# Editing a minibinder against phosphoglycerate mutase

The starting design was an 82-residue helical minibinder lying against a mostly helical patch of a gammaproteobacterial 2,3-diphosphoglycerate-dependent phosphoglycerate mutase. All structures and changes in binding described here were predicted by computation, and none was measured.

Target sequence: MKLFVMRHGEAAPQQASKILGGQTYNSDAERELTARGEREVEASTQWLREHYAEIDLAITSTLVRAQQTLDIVQTGIPLKQIEVSAEVTPSSDPEVFASALLARLQIEPAATVLVVSHMPFVCYLVSYLDAKVQAPLFPTAGIAVLDVDPLEMAGRLRSMTAPPEC

Starting binder: SAEEYREALEILKRLGEEARSGDREELVKALESLGGDDPFFKKHLEKAKKAKSSRAWLKAFRLALHTVEYLTEKALAAAEAQ

This is the structural model for those sequences.
Amino acid sequence: MKLFVMRHGEAAPQQASKILGGQTYNSDAERELTARGEREVEASTQWLREHYAEIDLAITSTLVRAQQTLDIVQTGIPLKQIEVSAEVTPSSDPEVFASALLARLQIEPAATVLVVSHMPFVCYLVSYLDAKVQAPLFPTAGIAVLDVDPLEMAGRLRSMTAPPEC
Amino acid sequence: SAEEYREALEILKRLGEEARSGDREELVKALESLGGDDPFFKKHLEKAKKAKSSRAWLKAFRLALHTVEYLTEKALAAAEAQ
């Protein structure tokens, strides 16, 4: 099967503010895509559509910037099933997630799966599935394409795609 | 029953938390008591029993564990839909 591991698009930094003499911060989970981040994701989505007809299962993190990334992907390529998961956040364990995903795919196969997540999760997930690759760096909206055998919990990194500079 | 499936999921969660550092024979025995005749579960559990490294152990044991977990979650969903 094909596994697409995608880093969210460029996101706005956390903002600090003072309210009634204290400090209040916009949470990391609430950081949103920038206009540049949206254009990056549109470009990566076009690349996906040019090479693949559909995504059978899409999994995105609970963080806003990841969900916004998937919302844009959905505008350019059909997503048959969408899931929001707390198991693909920046602090999540990619080995546990991979085991759960591949166990599921043994029982309920999917030809194409997209995972939208964050650094460092995305790079460790790729290196876990392909033992010949050390944690590759992802540009924002970058996509790693892997061939994966769920029965062997083994993958091969086939390409890394970055959006062109706009 | 739904209650029994929920109890099994709690045990599976604890086994997952102990997979890296726990006693392998105790973990295997506990997982065997929860797993059925599923061929993927049996394949992965046998691979875990034969594992020579921590990496091979974790991969095989976690695949066996999450196979049982997924099947149990499906059974729970079906029971709650009745």

The binder's helix 4 ran along the target from Glu95 to Glu108, presenting Arg62, Leu63, His66, Tyr70, Leu71 and Lys74, while its Lys59 reached the target's Tyr128 and Met153. From helix 3, Phe40 packed against the target's Gln106 and Leu151, His44 hydrogen-bonded to Gln106, and Lys43 and Lys47 paired with Glu152. The binder's Arg20, in a loop, paired with the target's Glu95.

Each step edited the baseline, meaning the best design so far, and was compared with it.

## Step 1: R62K

The binder's Arg62, on helix 4, formed a salt bridge with the target's Glu95. With lysine there, the design scored below the baseline. Lys62 only grazed Glu95, Val96 and Ser99, and the binder's Arg20 also lost its bridge. Charge alone was apparently not enough, perhaps because lysine lacks arginine's reach and broad, flat tip.

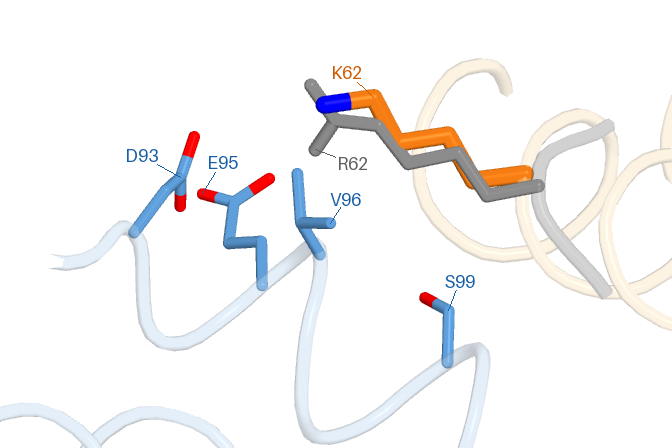
R62K near the target's Glu95, Val96 and Ser99, with the old side chain gray, the new one orange and target residues blue. Here and below, any dashes link polar atoms that lie close in one sampled model; the text counts only contacts that most of the models share.

## Step 2: H66L

His66, a turn farther along helix 4, rested on the target's Ser99 and Ala100. Leucine in its place scored far below the baseline, and the complex could not be modelled with confidence. A flat, polar ring may suit these small residues better than a branched hydrocarbon, which offers the serine no hydrogen bond.

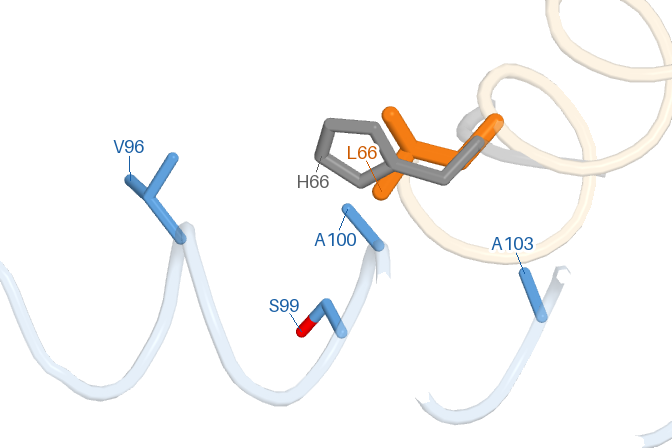
H66L beside the target's Val96, Ser99, Ala100 and Ala103.

## Step 3: H44V

On helix 3, the binder's His44 packed against and hydrogen-bonded to the target's Gln106. The valine variant scored about level with the baseline and was not kept. Val44 merely brushed Leu151 and Met153, and the binder's Arg20 and Lys43 lost their salt bridges. However, its Lys47 gained a hydrogen bond to the backbone of Leu151 and its Ala60 settled on Met153, which may have compensated.

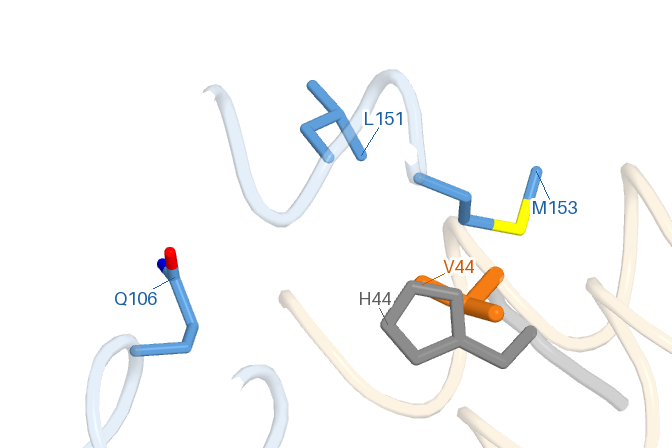
H44V near the target's Gln106, Leu151 and Met153.

## Step 4: R62E/L63F

This step replaced both Arg62, the partner of the target's Glu95, and Leu63, which packed on the target's Leu102, Ala103 and Met153. The result scored about the same, so the baseline stood.

Phe63 retained leucine's contacts and added Ser99 and Gln106, while the binder's His66 and Thr67 gained hydrogen bonds to those two residues, respectively. Glu62 made only faint contact with Ser99, the Arg20 bridge disappeared, and His44 stopped packing on Gln106. Better packing may have offset the cost of placing an acid near Glu95, but this step could not separate the effects.

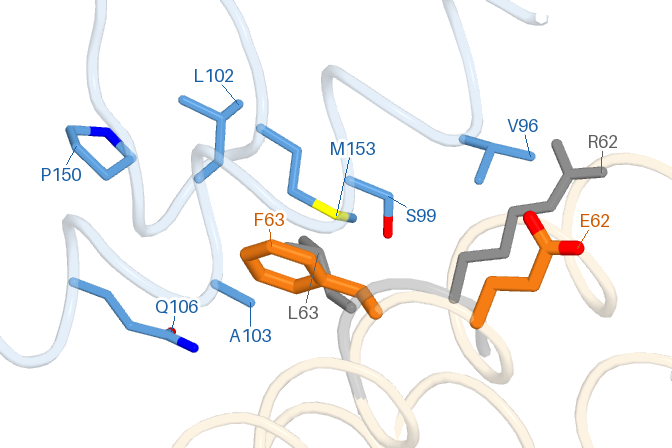
R62E/L63F among the target's Val96, Ser99, Leu102, Ala103, Gln106 and Met153.

## Step 5: R62A/L63I

The same binder pair, with its bridge to Glu95 and packing around Leu102, became alanine and isoleucine. This combination scored far below the baseline and gave no reliable bound structure. Alanine cannot form a salt bridge, and isoleucine branches close to the backbone, so either or both could have spoiled the fit.

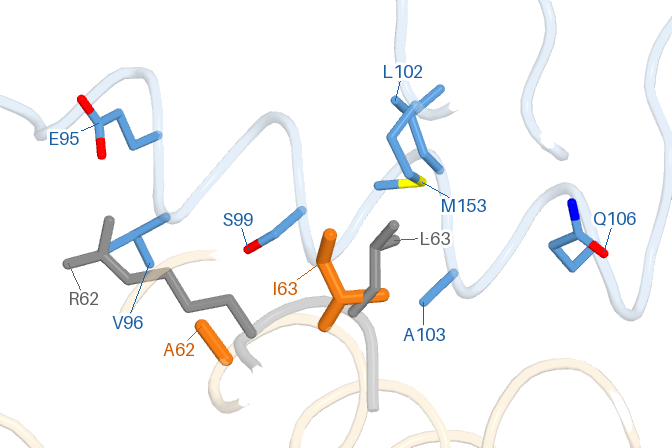
R62A/L63I with the target's Glu95, Ser99, Leu102, Ala103 and Met153.

## Step 6: L63M/Y70L

Leu63, on the target's Leu102, Ala103 and Met153, was edited alongside Tyr70, which packed on Arg104, Ile107 and Glu108 and hydrogen-bonded to the last. Together, the edits scored below the baseline. Met63 kept leucine's partners and added Ser99, whereas Leu70 held Arg104 and Ile107 but lost Glu108. Removing the broad ring at 70 was a plausible cause, though methionine's flexibility could also have cost something.

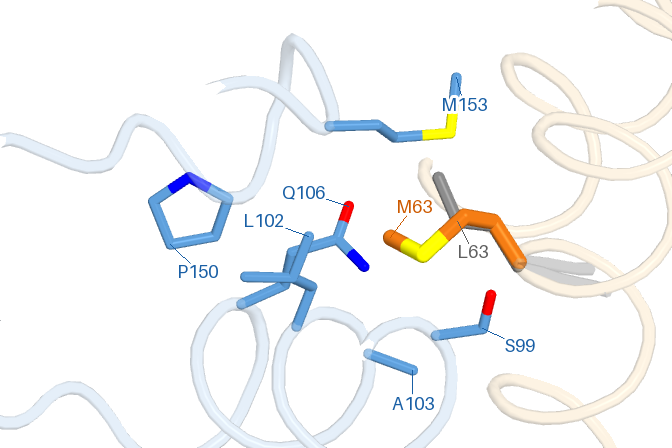
L63M amid the target's Ser99, Leu102, Ala103 and Met153.

## Step 7: K59L

The binder's Lys59, on helix 4, lay against the target's Tyr128 and Met153. Substituting leucine gave a design that scored below the baseline. Leu59 reached only Met153, and helix 3 lost the Lys43 bridge and the His44 packing. Lysine's long hydrocarbon stem probably spanned a distance that leucine could not.

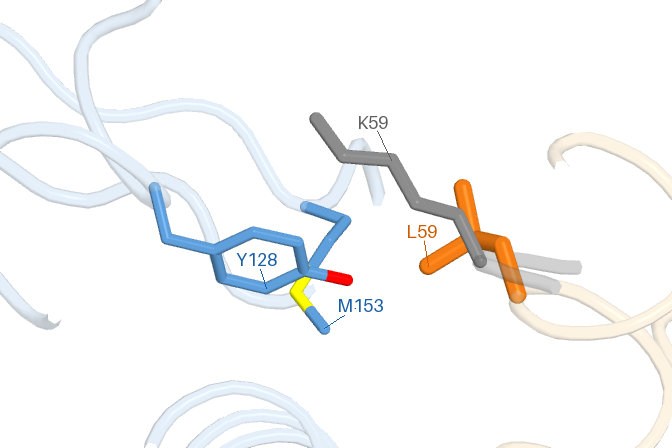
K59L next to the target's Tyr128 and Met153.

## Step 8: R62W/Y70Q

These edits replaced the binder's Arg62, paired with Glu95, and Tyr70, spread over Arg104, Ile107 and Glu108. The design scored far below the baseline, with its placement on the target uncertain. Losing a charge at one position and a ring at the other may have been too much, though neither edit was tested alone.

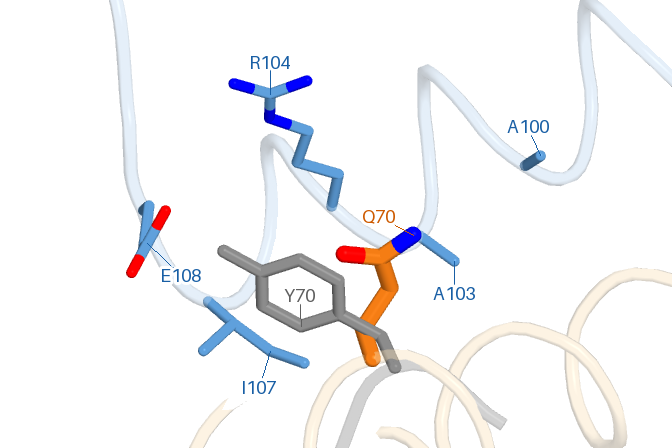
Y70Q near the target's Arg104, Ile107 and Glu108.

## Step 9: R20S/H66L

The binder's loop residue Arg20 bridged to the target's Glu95, and His66 covered Ser99 and Ala100. With serine and leucine there, the design scored far below the baseline and had no trustworthy binding mode. H66L alone had done the same, so little could be inferred about R20S.

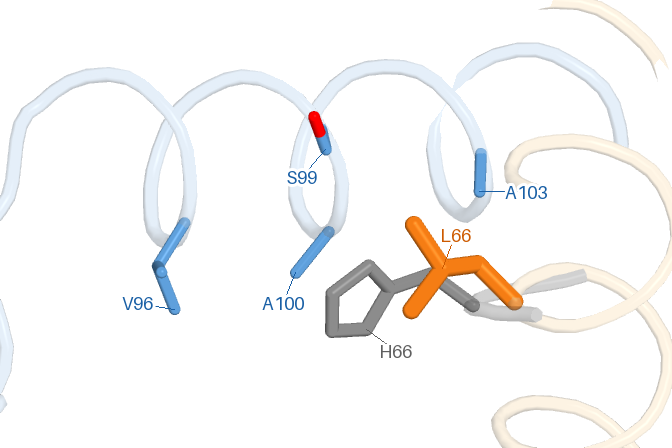
H66L facing the target's Val96, Ser99, Ala100 and Ala103.

## Step 10: K74H

Farther along helix 4, the binder's Lys74 made a salt bridge with the target's Glu108. Histidine scored below the baseline. It scarcely met Glu108, probably because it is shorter and mostly uncharged at neutral pH.

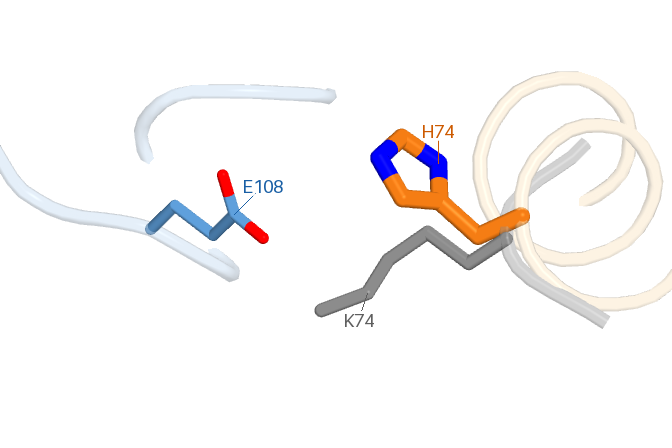
K74H opposite the target's Glu108.

## Step 11: R55A/L63P

On helix 4, Arg55 lightly touched the target's Ser127 and Tyr128, while Leu63 sat on Leu102, Ala103 and Met153. The double edit scored below the baseline. Ala55 had no lasting contact, and Pro63 packed on Ser99 and Met153 but left Leu102 and Ala103. The binder's His66 gained a hydrogen bond to Ser99, but its Arg20 lost Glu95 and its Lys59 lost Met153. Proline is small and strains helices, making it the likelier, though unproven, cause.

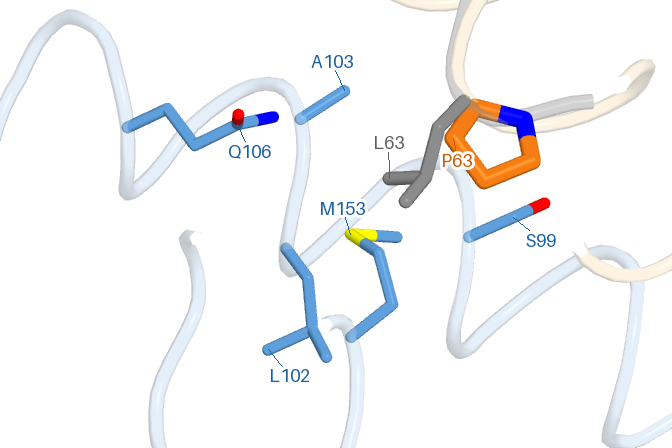
L63P with the target's Ser99, Leu102, Ala103 and Met153.

## Step 12: Y70F/E73K

The binder's Tyr70 packed on Arg104, Ile107 and Glu108 and hydrogen-bonded to Glu108, while nearby Glu73 had no steady target contact. This pair of edits scored above the baseline and was carried forward.

Phe70 preserved the packing without the hydrogen bond, suggesting that the ring mattered more than the hydroxyl. Lys73 stayed clear of the target, though reversing its charge might have eased repulsion from Glu108. The Arg20 and Lys43 bridges and the His44 packing were lost, so the contacts did not explain the gain, and neither edit could be credited alone.

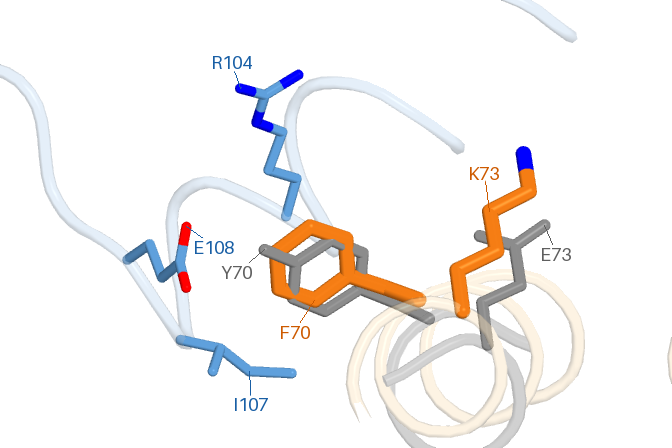
Y70F/E73K by the target's Arg104, Ile107 and Glu108.

## Step 13: L63F

In the new baseline, the binder's Leu63 packed only on the target's Ser99 and Met153. Phenylalanine scored far above it, and this design became the baseline.

Phe63 additionally reached Leu102, Ala103 and Gln106. Elsewhere, the binder's Phe40 gained packing on Ile107, Lys43 recovered its bridge to Glu152, and Arg55 paired with Glu95. The large, rigid ring probably filled this largely nonpolar hollow better than leucine. That supported the idea that R62E had masked a benefit in step 4, although the baselines differed.

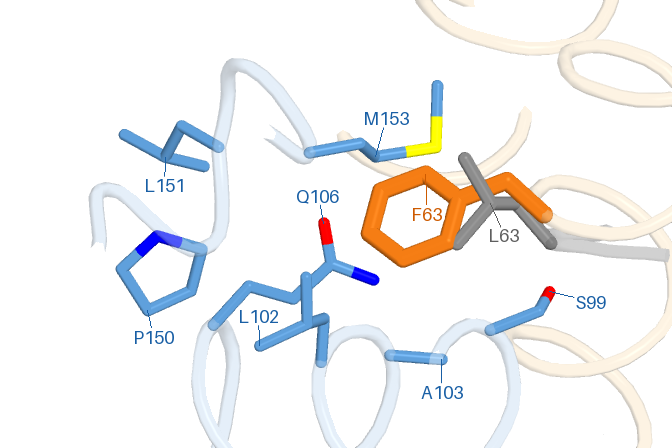
L63F among the target's Ser99, Leu102, Ala103, Gln106 and Met153.

## Step 14: D38H

The binder's Asp38 sat in a loop with no persistent target contact. With histidine there, the design scored above the baseline and replaced it. His38 also stayed off the target, but the binder's Lys43 and His44 now packed on Leu151 and Lys59 on Tyr128, while Arg55 lost its bridge. The effect was presumably indirect, perhaps through loop shape or reduced negative charge.

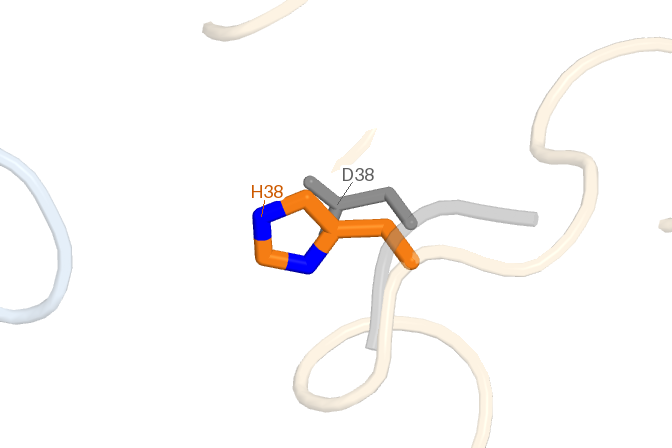
D38H, with no target residue near enough to be drawn.

## Step 15: K74R

The binder's Lys74 both packed against and formed a salt bridge with the target's Glu108. Arginine scored about even with the baseline and was not adopted. Arg74 kept the bridge but not the packing, and the binder's Arg55 paired with Glu95 again. Either long, positive side chain seemed adequate here.

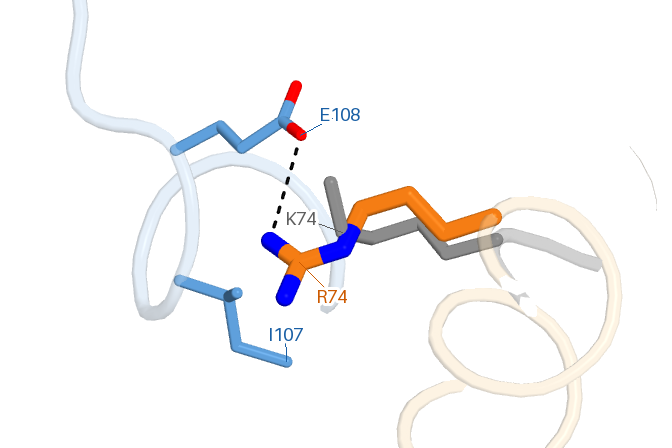
K74R beside the target's Ile107 and Glu108.

## The final design

The best design came from step 14 and carried D38H/L63F/Y70F/E73K. It scored far above the starting design, with a confidently predicted interface.

Final binder: SAEEYREALEILKRLGEEARSGDREELVKALESLGGDHPFFKKHLEKAKKAKSSRAWLKAFRFALHTVEFLTKKALAAAEAQ

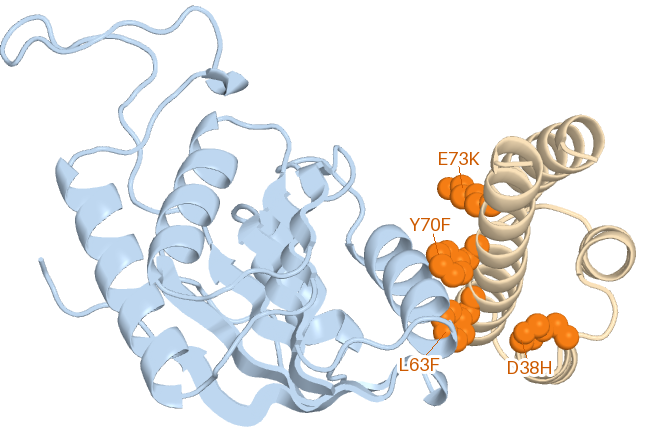
The final complex, with the target pale blue, the binder pale orange and side chains that differ from the start as orange spheres.

## What this target wants from a binder

The predictions favored a helix with rings at binder positions 63, 66 and 70. The clearest gain was phenylalanine at 63, against the target's Ser99, Leu102, Ala103, Gln106 and Met153. Histidine suited 66, where it finally covered Val96, Ser99 and Ala100 and hydrogen-bonded to Ser99. An aromatic ring suited 70, over Arg104, Ile107 and Glu108, with no apparent need for a hydroxyl.

Around this core, they favored long, positive side chains: lysine at 59 across Tyr128 and Met153, lysine or arginine at 74 for Glu108, and arginine at 62, which ended up packing on Val96 and Ser99 rather than bridging to Glu95. The binder's Phe40, Thr67 and Leu71 supported the interface around Gln106 and Ile107, and Lys43 paired with Glu152, though none was edited. Position 44 tolerated valine. Off the interface, both retained edits removed acids.

The predictions argued against leucine at 59 or 66, lysine at 62 and histidine at 74. Non-aromatic replacements at 63 and 70 also fared poorly, but were tried only in combination with other edits.